# Designing a nanobody against a bacterial orphan protein

The target is a bacterial protein annotated as "putative orphan protein, putative insertion sequence".

Target sequence: MASTLSLPLLLKELRLPAIAKAWPDIALKAVKEQWEPELFLAQLCEIEATHRQEVRLKRLLKESQLPIGKQLSQYDFSEVVGISAVQVKRKASE

Starting nanobody (numbered sequentially, like the target): QVQLVESGGGLVQAGGSLRLSCAASGYGTIILAMGWFRQAPGKEREGVAAMSAVSDLILYADSVKGRFTISRDKGKNTVYLQMDSLKPEDTATYYCAALSSRYGRGPEIHWGQGTQVTVSS

The two are predicted to dock like this:
């Protein structure tokens, strides 16, 4: 099948559900703001990566029985709010 | 840059309600999640509620679960915190936070300036 005509099926086969849902709106924003193609791709990848982190967080919360407040306040809120410890350390060291 | 515009704080008696709002925007920016944090004098900042923009995930701190509701406008980057059955221990400065990806350079958190919520007995 032609990949451009089968994009929804291809995204499903590649297990990219967040991109599959979000890409039409992101594409409109990219055109309006004249994003370069690599920026468009990078932003879609950020959406999918964030979604995968949230799937892992949902699984951890279901299994751990830890209080949500503790997870929000210390370590695990980065998984929901999205700052990786590596990126924060790197910025602070500059 | 990401702009956060928040409102809705104030003074309210115990048992009352307040609604906070926060709108996020920015050129070259997508919003991945939004949430509310609070800090009372002498305490560390703590998460109150967070809502994903990329999934159906919603999280609440145990201390507010059942009393606070986070929501968003469909198609907008505006988040609300409905605070019901307020208690004096809810008194704090409330900060809106937005997780954004600006120019594809990885996610960064942005903070509002905070709004005071005071619950009197």
């Amino acid at each position: 099948m032609a990949s451009t005509l089968s994009l929804p099926l291809l995204l499903k086969e590649l297990r990219l559900p967040a991109i599959a849902k979000a890409w039409p709106d992101i594409a409109l924003k990219a055109v309006k703001e004249q994003w370069e193609p690599e920026l468009f791709l990078a932003q879609l990848c950020e959406i999918e990566a964030t979604h995968r982190q949230e799937v892992r967080l949902k699984r951890l919360l279901k299994e751990s029985q830890l209080p949500i407040g503790k997870q929000l306040s210390q370590y695990d809120f980065s998984e929901v709010v999205g700052i990786s410890a590596v990126q924060v350390k790197r910025k602070a060291s500059e | 840059q990401v702009q956060l515009v928040e409102s809705g704080g104030g003074l309210v008696q115990a048992g009352g309600s307040l609604r906070l709002s926060c709108a996020a925007s920015g050129y070259g920016t997508i919003i991945l999640a939004m949430g509310w944090f609070r800090q009372a004098p002498g305490k560390e900042r703590e998460g109150v509620a967070a809502m994903s923009a990329v999934s159906d995930l919603i999280l609440y701190a145990d201390s507010v679960k059942g009393r606070f509701t986070i929501s968003r406008d469909k198609g907008k980057n505006t988040v609300y915190l409905q605070m019901d059955s307020l208690k004096p221990e809810d008194t704090a400065t409330y900060y809106c936070a937005a997780l954004s990806s600006r120019y594809g350079r990885g996610p960064e958190i942005h903070w509002g300036q905070g709004t005071q919520v005071t619950v009197s007995s």

Every structure and effect here is computed, with designs compared by their predicted interfaces, and nothing is measured.

## CDR1 and CDR2 along the target's helices

Is the interaction with the target likely to be reinforced by Gly28Val + Ser52Thr + Ser55Val? In the starting nanobody, Gly28's backbone hydrogen-bonds to target Glu33 and Gln43, and both serines hydrogen-bond to target Glu54.

No, it is likely undermined, and badly. No reliable pose emerges. Valine cannot replace Ser55's hydroxyl, which may contribute, but the three swaps cannot be separated.

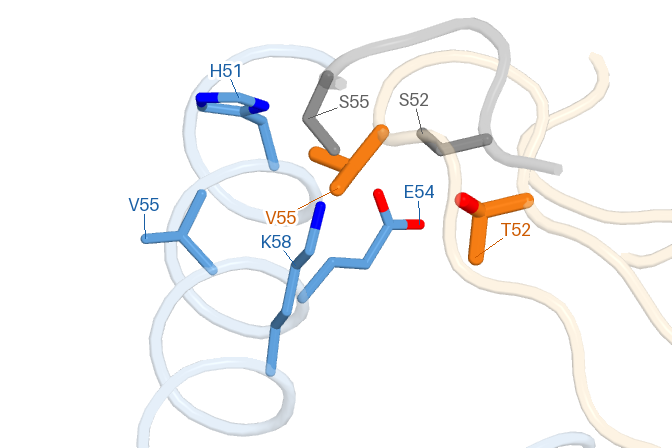
Ser55Val and Ser52Thr near target His51, Glu54 and Lys58, with old side chains gray, new ones orange and target residues blue. Only one of the repeated predictions is pictured each time, with dashes for its possible hydrogen bonds; only those that persist from model to model count as bonds in the text.

Is Ile30Thr + Val54Ala + Gly104Asn + Ile109Phe predicted to bind more tightly than the parent sequence, the best design so far? Ile30 rests on target Gln43 and Ile47, and Val54 on target Ile47, Thr50 and His51. The other two only graze the target.

No, far less tightly in the prediction, and its position is uncertain. Shrinking both hydrophobic side chains that cover target Ile47 is a plausible cause.

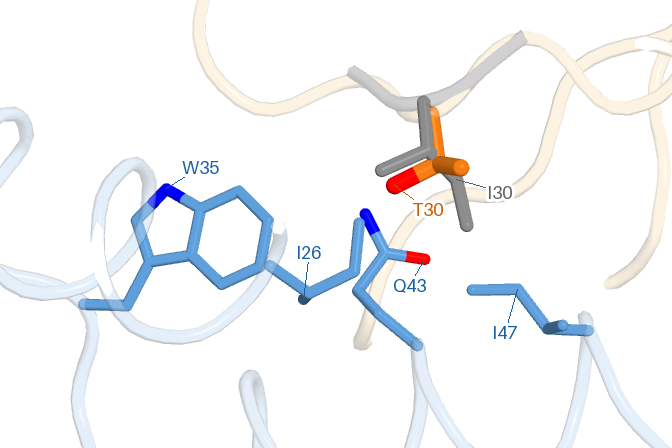
Ile30Thr, overlaid on the parent's pose, near target Ile26, Trp35, Gln43 and Ile47.

Would you keep or drop Ser52Ile + Asp56Gly + Ser101Thr + Ile109Leu? Ser52 bonds to target Glu54, and Asp56 forms a salt bridge with target Lys58. Ser101 bonds to target Gln43 and touches target Glu46, while Ile109 is peripheral.

Drop it; predicted binding suffers greatly. The complex cannot be modelled with confidence, perhaps because CDR2 gives up both a hydroxyl and a charge.

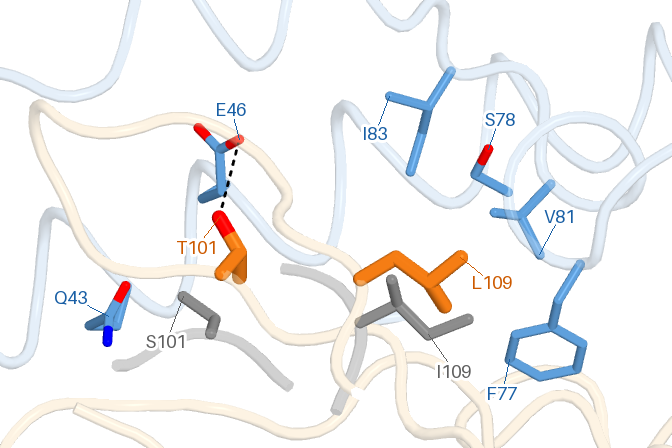
Ile109Leu and Ser101Thr with target Gln43, Glu46, Phe77 and Ile83.

## CDR3 and the surface around target Glu46

True or false: Leu99Glu + Ser101Pro + Gly104Ser + Pro107Arg changes predicted binding very little. Leu99 lies against target Val81 and Gly82, and Ser101 bonds to target Gln43. Gly104 skims target Leu39, Ala42 and Gln43, and Pro107 skims target Glu46.

True, so the parent stays. Arg107 gains a salt bridge with target Glu46 and hydrogen bonds to target Thr50 and Gln53, and Glu99 bonds to the backbone of target Gly82. Pro101 loses the bonds to target Gln43, so gains and losses may cancel.

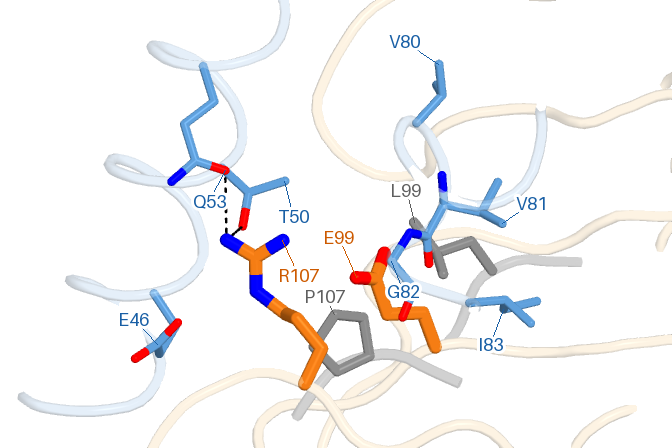
Pro107Arg and Leu99Glu with target Glu46, Thr50, Gln53, Val81 and Gly82.

Is Ala97Ser + Ser101Tyr predicted to bind more strongly? Ala97 has no lasting contact, while Ser101 bonds to target Gln43 and touches target Glu46.

Yes, it is predicted to bind more strongly and becomes the parent sequence. Tyr101 lies against target Glu46 without serine's hydrogen bonds, and Ser97 stays clear of the target. The nanobody shifts, bringing its Leu59 onto target Phe77 and its Arg102 onto target Leu39. The benefit may come from this new seating.

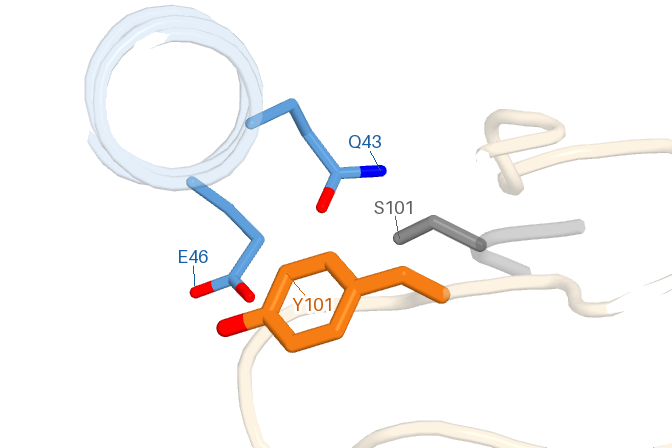
Ser101Tyr beside target Gln43 and Glu46.

Should Thr29Leu + Ser52Tyr + Ser97Tyr be avoided? Thr29 brushes target Lys29, Trp35 and Gln43, Ser52 bonds to target Glu54, and Ser97 makes no stable contact.

Yes, predicted binding drops sharply, leaving no trustworthy pose. Ser52 has now been replaced by threonine, isoleucine and tyrosine, each time in a design that fared this badly. That suggests it needs to stay small and polar, although other swaps always came along.

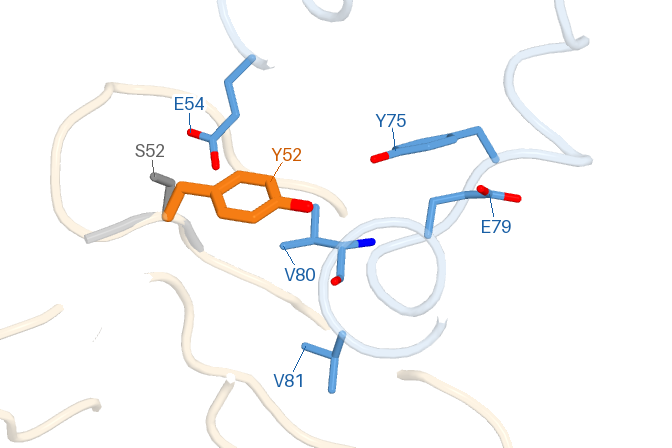
Ser52Tyr, overlaid on the parent's pose, near target Glu54, Tyr75 and Val80.

Is the interaction likely to be reinforced by Leu99Arg + Tyr101Ser + Glu108Gln? Leu99 now only grazes target Val80, Tyr101 rests on target Glu46, and Glu108 has no regular partner.

Yes, likely reinforced, and this design is the new parent. Arg99 meets target Val81, and the restored Ser101 bonds to target Gln43 and Glu46. In a shifted pose, the nanobody's Leu32, Arg102 and Tyr103 also reach target Glu46. Adding a positive charge and removing a negative one probably suits this glutamate-rich surface, though no swap is isolated.

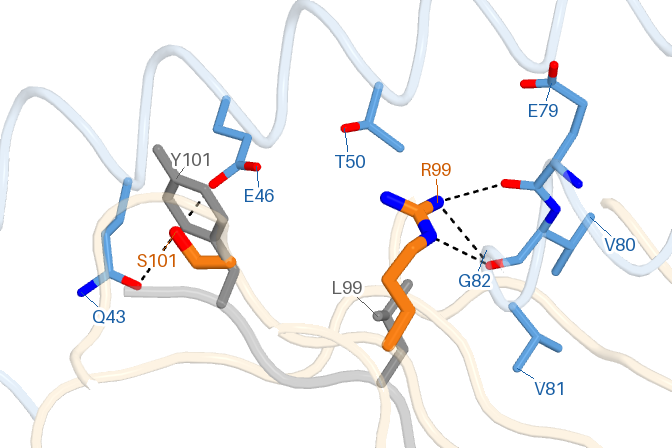
Leu99Arg and Tyr101Ser with target Gln43, Glu46 and Val81.

## The CDR3 tip and neighbouring loops

Is Ser97Leu + Tyr103Lys expected to bind more tightly than the parent sequence? Ser97 hardly reaches target Val81, while Tyr103 covers target Ala42 and Glu46.

No, less tightly, by prediction. Leu97 gains contact with target Val81 and Ile83, but Lys103 settles on target Leu39, and Ser101 loses its bond to target Glu46. A flexible lysine may be a poor substitute for a flat ring against this helix.

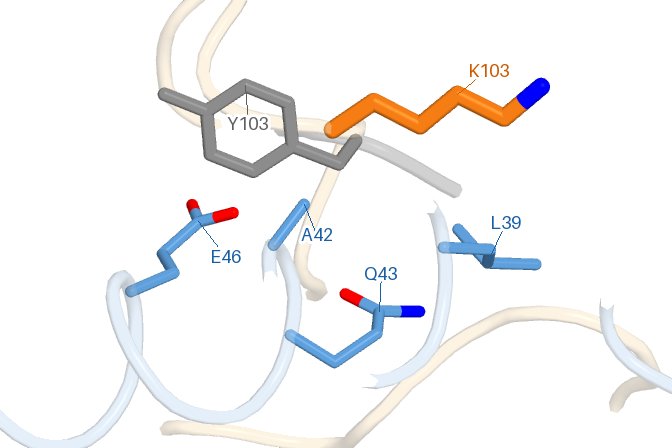
Tyr103Lys near target Leu39, Ala42, Gln43 and Glu46.

Would you keep or drop Tyr27Gln + Ala50Glu + Ala98Leu + Tyr103Gly? Tyr27 leans on target Glu33, Ala50 on target Val80, and Tyr103 on target Ala42 and Glu46. Ala98 brushes target Val81.

Drop it; modelled binding suffers. Gly103's backbone bonds to target Gln43 and Glu46 in a shifted pose, but Gln27 makes only faint contact, and Glu50 and Leu98 make none that lasts. The new bonds apparently do not repay the packing of two aromatic rings.

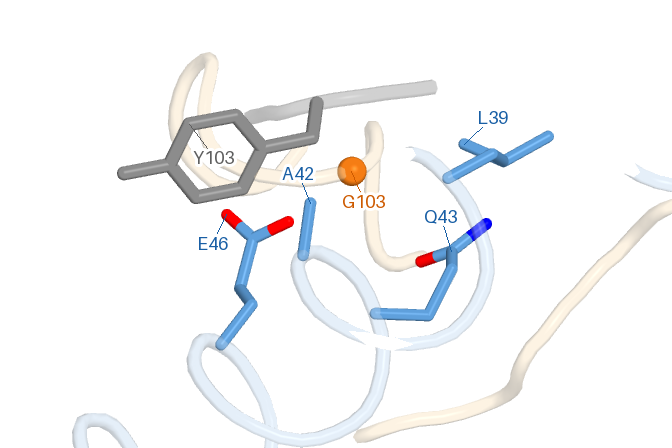
Tyr103Gly near target Leu39, Ala42, Gln43 and Glu46.

True or false: Thr29Asn + Ala98Ile + Ile109Val changes predicted binding very little. All three original residues sit at the fringe, Thr29 near target Lys29, Glu33, Trp35 and Gln43, and the others near target Val81.

False; predicted binding deteriorates. The new side chains hardly meet the target, yet Gly26 loses its bond to target Lys29, and Ser101 and Arg102 lose theirs to target Glu46. The effect may be indirect, through loop shape.

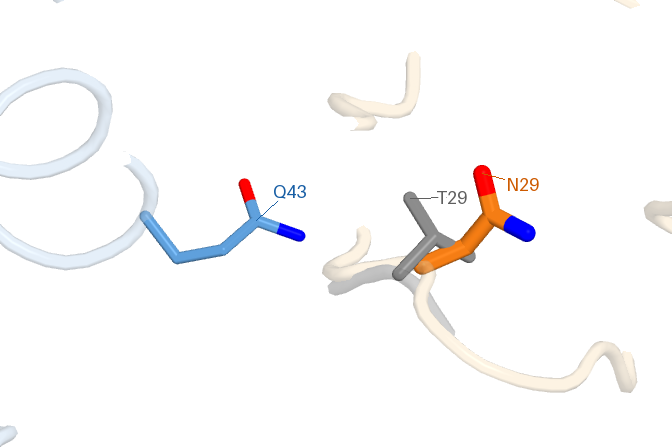
Thr29Asn beside target Gln43.

Is Thr29Phe + Tyr103Arg predicted to bind more strongly? Thr29 only skims the target around Trp35, while Tyr103 lies on target Ala42 and Glu46.

No, it is predicted to bind more weakly. Phe29 stays peripheral, and Arg103 moves to target Leu39, as lysine did. Despite some new contacts elsewhere, the same three bonds to target Lys29 and Glu46 vanish. Positive charge does not seem to replace the ring at 103.

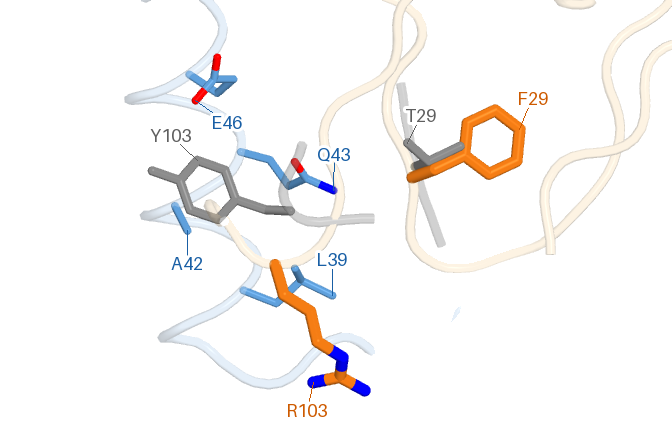
Tyr103Arg and Thr29Phe, shown with target Leu39, Ala42, Gln43 and Glu46.

Should Ile30His + Met51Val + Arg102Lys + Tyr103Gln be avoided? Ile30 sits on target Gln43 and Ile47, and Met51 grazes target Val80. Arg102's backbone bonds to target Glu46, which Tyr103 covers along with target Ala42.

Yes, expected binding drops. His30 touches target Ile26 and Ile47, Lys102 keeps the backbone bond, and Gln103 touches target Ala42 and Gln43. The contacts offer no clear explanation, though Tyr103 is again missing.

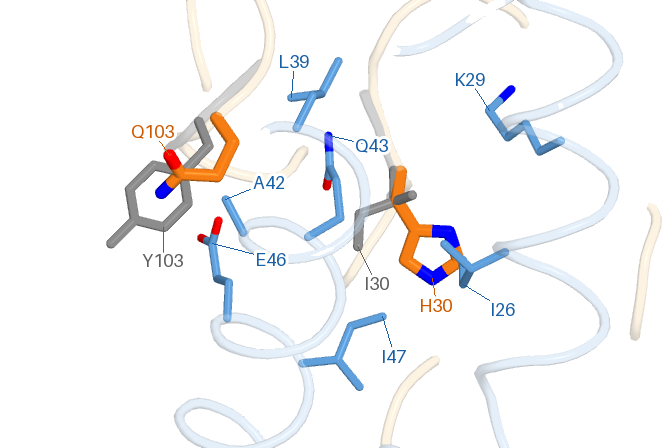
Tyr103Gln and Ile30His with target Ile26, Ala42, Gln43, Glu46 and Ile47.

## The loop around target Trp35 and the adjoining helix

Is the interaction likely to be reinforced by Gly28Arg + Ser101Tyr? Gly28 offers only a backbone bond to target Glu33, and Ser101 bonds to target Gln43 and Glu46.

No, it is likely left as is, and the parent stays. Arg28 lies across target Trp35 and Leu39, bonds to the backbone of target Glu33 and Gln34, and forms a salt bridge with target Glu36. Tyr103 picks up target Glu38. However, Tyr101 lacks serine's bonds, and Leu32, Arg102 and Tyr103 let go of target Glu46, which may offset those gains.

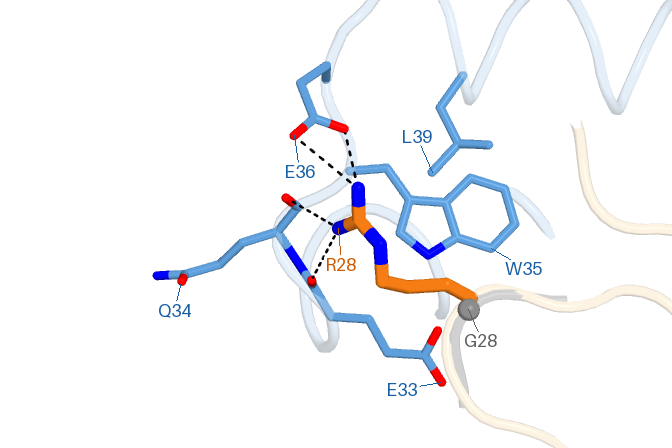
Gly28Arg with target Glu33, Gln34, Trp35, Glu36 and Leu39.

Is Gly28Arg + Ala50Asp + Ser101Tyr + Pro107Arg predicted to bind more tightly than the parent sequence? Gly28 and Ser101 start with the bonds just described, Ala50 touches target Val80, and Pro107 has no persistent contact.

Yes, more tightly in the prediction, and all four swaps carry forward. The pose shifts, and Arg28 makes the same contacts plus a backbone bond to target Gln43. Tyr101 rests on target Gln43 and Glu46. Arg107 forms a salt bridge with target Glu46 and bonds to target Thr50 and Gln53.

Only Ala50Asp + Pro107Arg separates this design from the previous one. Since Asp50 finds no stable partner, Arg107 is the likelier contributor. Each arginine has appeared without the other in a neutral design, so their value may depend on the combination.

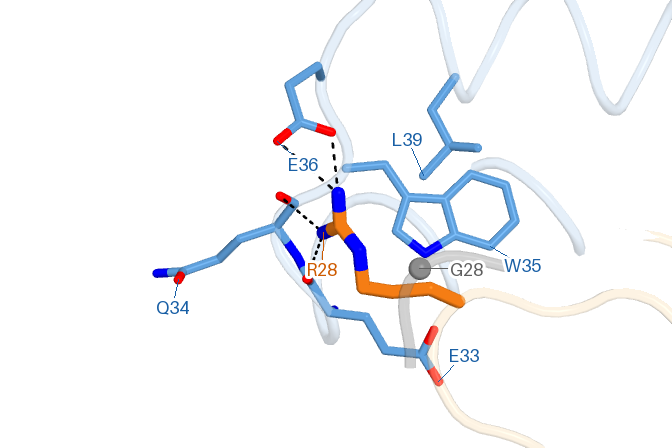
Gly28Arg in this design, with target Glu33, Gln34, Trp35, Glu36 and Leu39.

Would you keep or drop Thr29Asp + Arg99Ser + Arg105Asp? Thr29 brushes target Lys29, Glu33, Trp35 and Gln43, and neither arginine holds a lasting contact.

Drop it; predicted binding suffers heavily. The new residues make little contact, but the pose moves, and Arg28 loses target Trp35 and its bonds to the loop's backbone. The nanobody becomes four charge units more negative, which may be unwelcome near so many target glutamates.

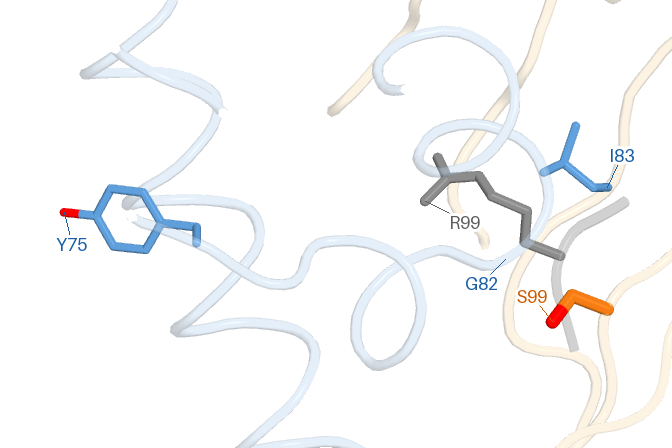
Arg99Ser near target Tyr75, Gly82 and Ile83.

True or false: Gly26Met + Ile30Trp + Asp50Glu + Tyr103Gly changes predicted binding very little. Gly26's backbone bonds to target Lys29, Ile30 rests on target Gln43 and Ile47, and Asp50 is unengaged. Tyr103 now bonds to target Glu38 and Gln43 and covers target Leu39 and Ala42.

False; predicted binding deteriorates. In a shifted pose, Met26 lies against target Lys29, Trp30 spreads over target Asp25, Ile26, Lys29 and Ile47, and Glu50 reaches target Phe77. Gly103 holds nothing, and that loss probably outweighs the added packing.

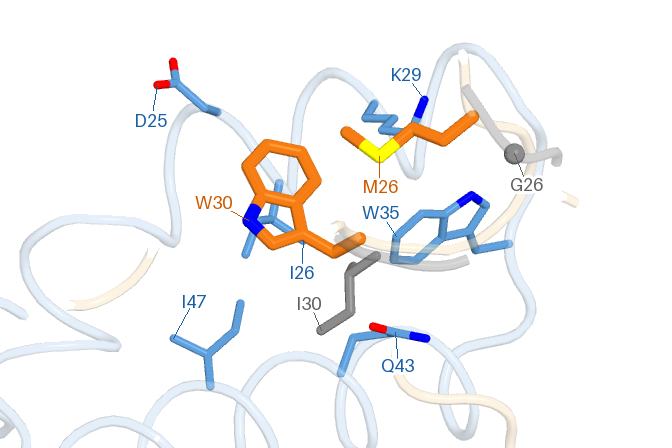
Ile30Trp and Gly26Met with target Asp25, Ile26, Lys29, Gln43 and Ile47.

Is Arg28Thr + Tyr101Val + Gly104Ser predicted to bind more strongly? Arg28 engages the target from Glu33 to Glu36, plus Leu39 and Gln43. Tyr101 lies on target Gln43 and Glu46, and Gly104 has no firm contact.

No, it is expected to bind far more weakly. Val101 still touches both partners, but Thr28 only skims the loop. The pose shifts, and Gly26 and Tyr27 lose their contacts too. Threonine lacks arginine's reach and charge, which probably loosens CDR1 as a whole.

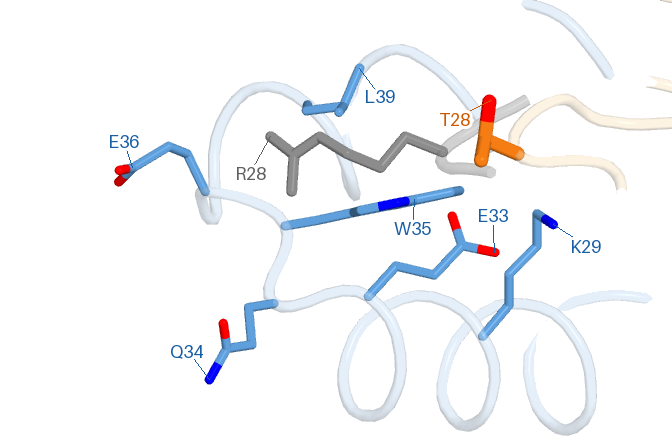
Arg28Thr with target Lys29, Glu33, Trp35, Glu36 and Leu39.

## The helix face from target Gln43 to Lys58

Should Leu32Tyr + Arg102Lys be avoided? Leu32 lightly touches target Glu46 and Thr50, and Arg102 grazes target Gln43.

Yes, modelled binding drops. Tyr32 presses against target Thr50, Lys102 stays marginal, and the nanobody shifts. These contacts do not account for the decline.

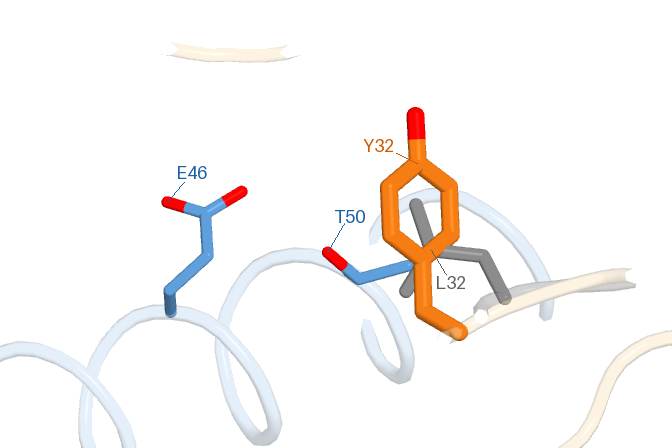
Leu32Tyr beside target Glu46 and Thr50.

Is the interaction likely to be reinforced by Gly26Ser + Tyr27Ser + Val54Asp + Ser55Arg? Gly26 bonds to target Lys29, and Tyr27 leans on target Glu33. Val54 covers target Ile47, Thr50 and His51, while Ser55 touches target His51 and bonds to target Glu54.

No, it is likely undermined severely. Ser26 adds a bond to target Lys29, but Ser27 and Arg55 make little contact, and Asp54 sits close to the like-charged target Glu54. Ser52's hydrogen bond and Asp56's salt bridge both disappear. Trading a hydrophobic contact for charge repulsion plausibly dislodges CDR2.

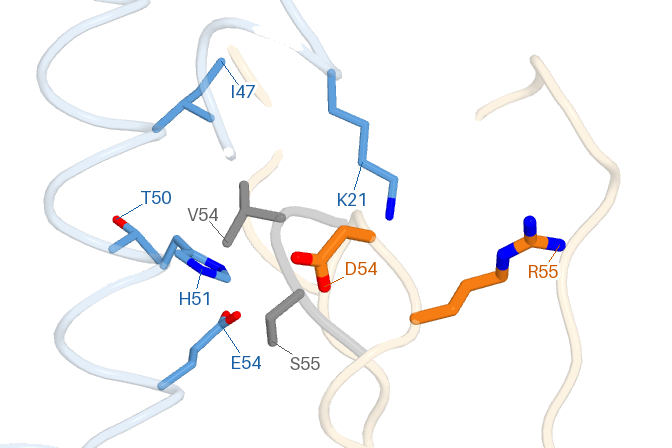
Val54Asp and Ser55Arg near target Ile47, Thr50, His51 and Glu54.

## What this target wants from a binder

The best design carries Gly28Arg + Ala50Asp + Ala97Ser + Leu99Arg + Ser101Tyr + Pro107Arg + Glu108Gln. It is predicted to bind far better than the start, with a confidently modelled interface.

Final nanobody: QVQLVESGGGLVQAGGSLRLSCAASGYRTIILAMGWFRQAPGKEREGVADMSAVSDLILYADSVKGRFTISRDKGKNTVYLQMDSLKPEDTATYYCSARSYRYGRGRQIHWGQGTQVTVSS

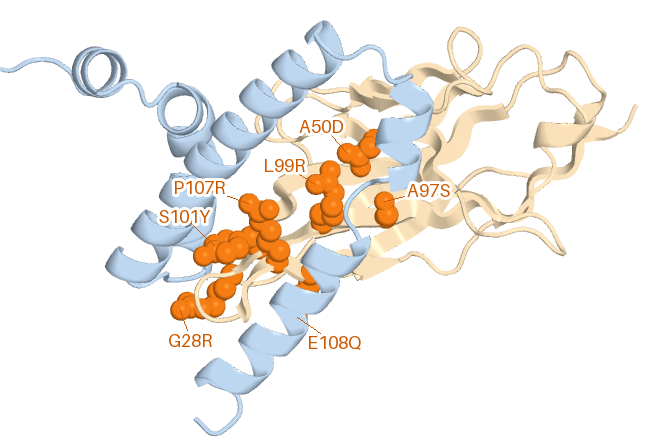
The final complex, with the target pale blue, the nanobody pale orange and side chains that differ from the start as orange spheres.

In CDR1, the predictions favor a long, positive Arg28 reaching target Trp35 and Glu36, supported by Gly26 at target Lys29 and Tyr27 at target Glu33. Hydrophobic Ile30 and CDR2's Val54 cover target Ile47. The rest of CDR2 is best left alone, with small hydroxyls at 52 and 55 for target Glu54, and Asp56 and Leu57 for target Lys58.

In CDR3, they favor aromatic Tyr103 against target Glu38, Leu39 and Ala42, and Arg107 paired with target Glu46. Position 101 accepts serine or tyrosine, depending on the other swaps.

The predictions argue against bulk at 52, an acid at 54, losing the ring at 103 and making the nanobody much more negative. Because swaps always come in groups here, these preferences are inferences, and extra contacts alone do not ensure better predicted binding.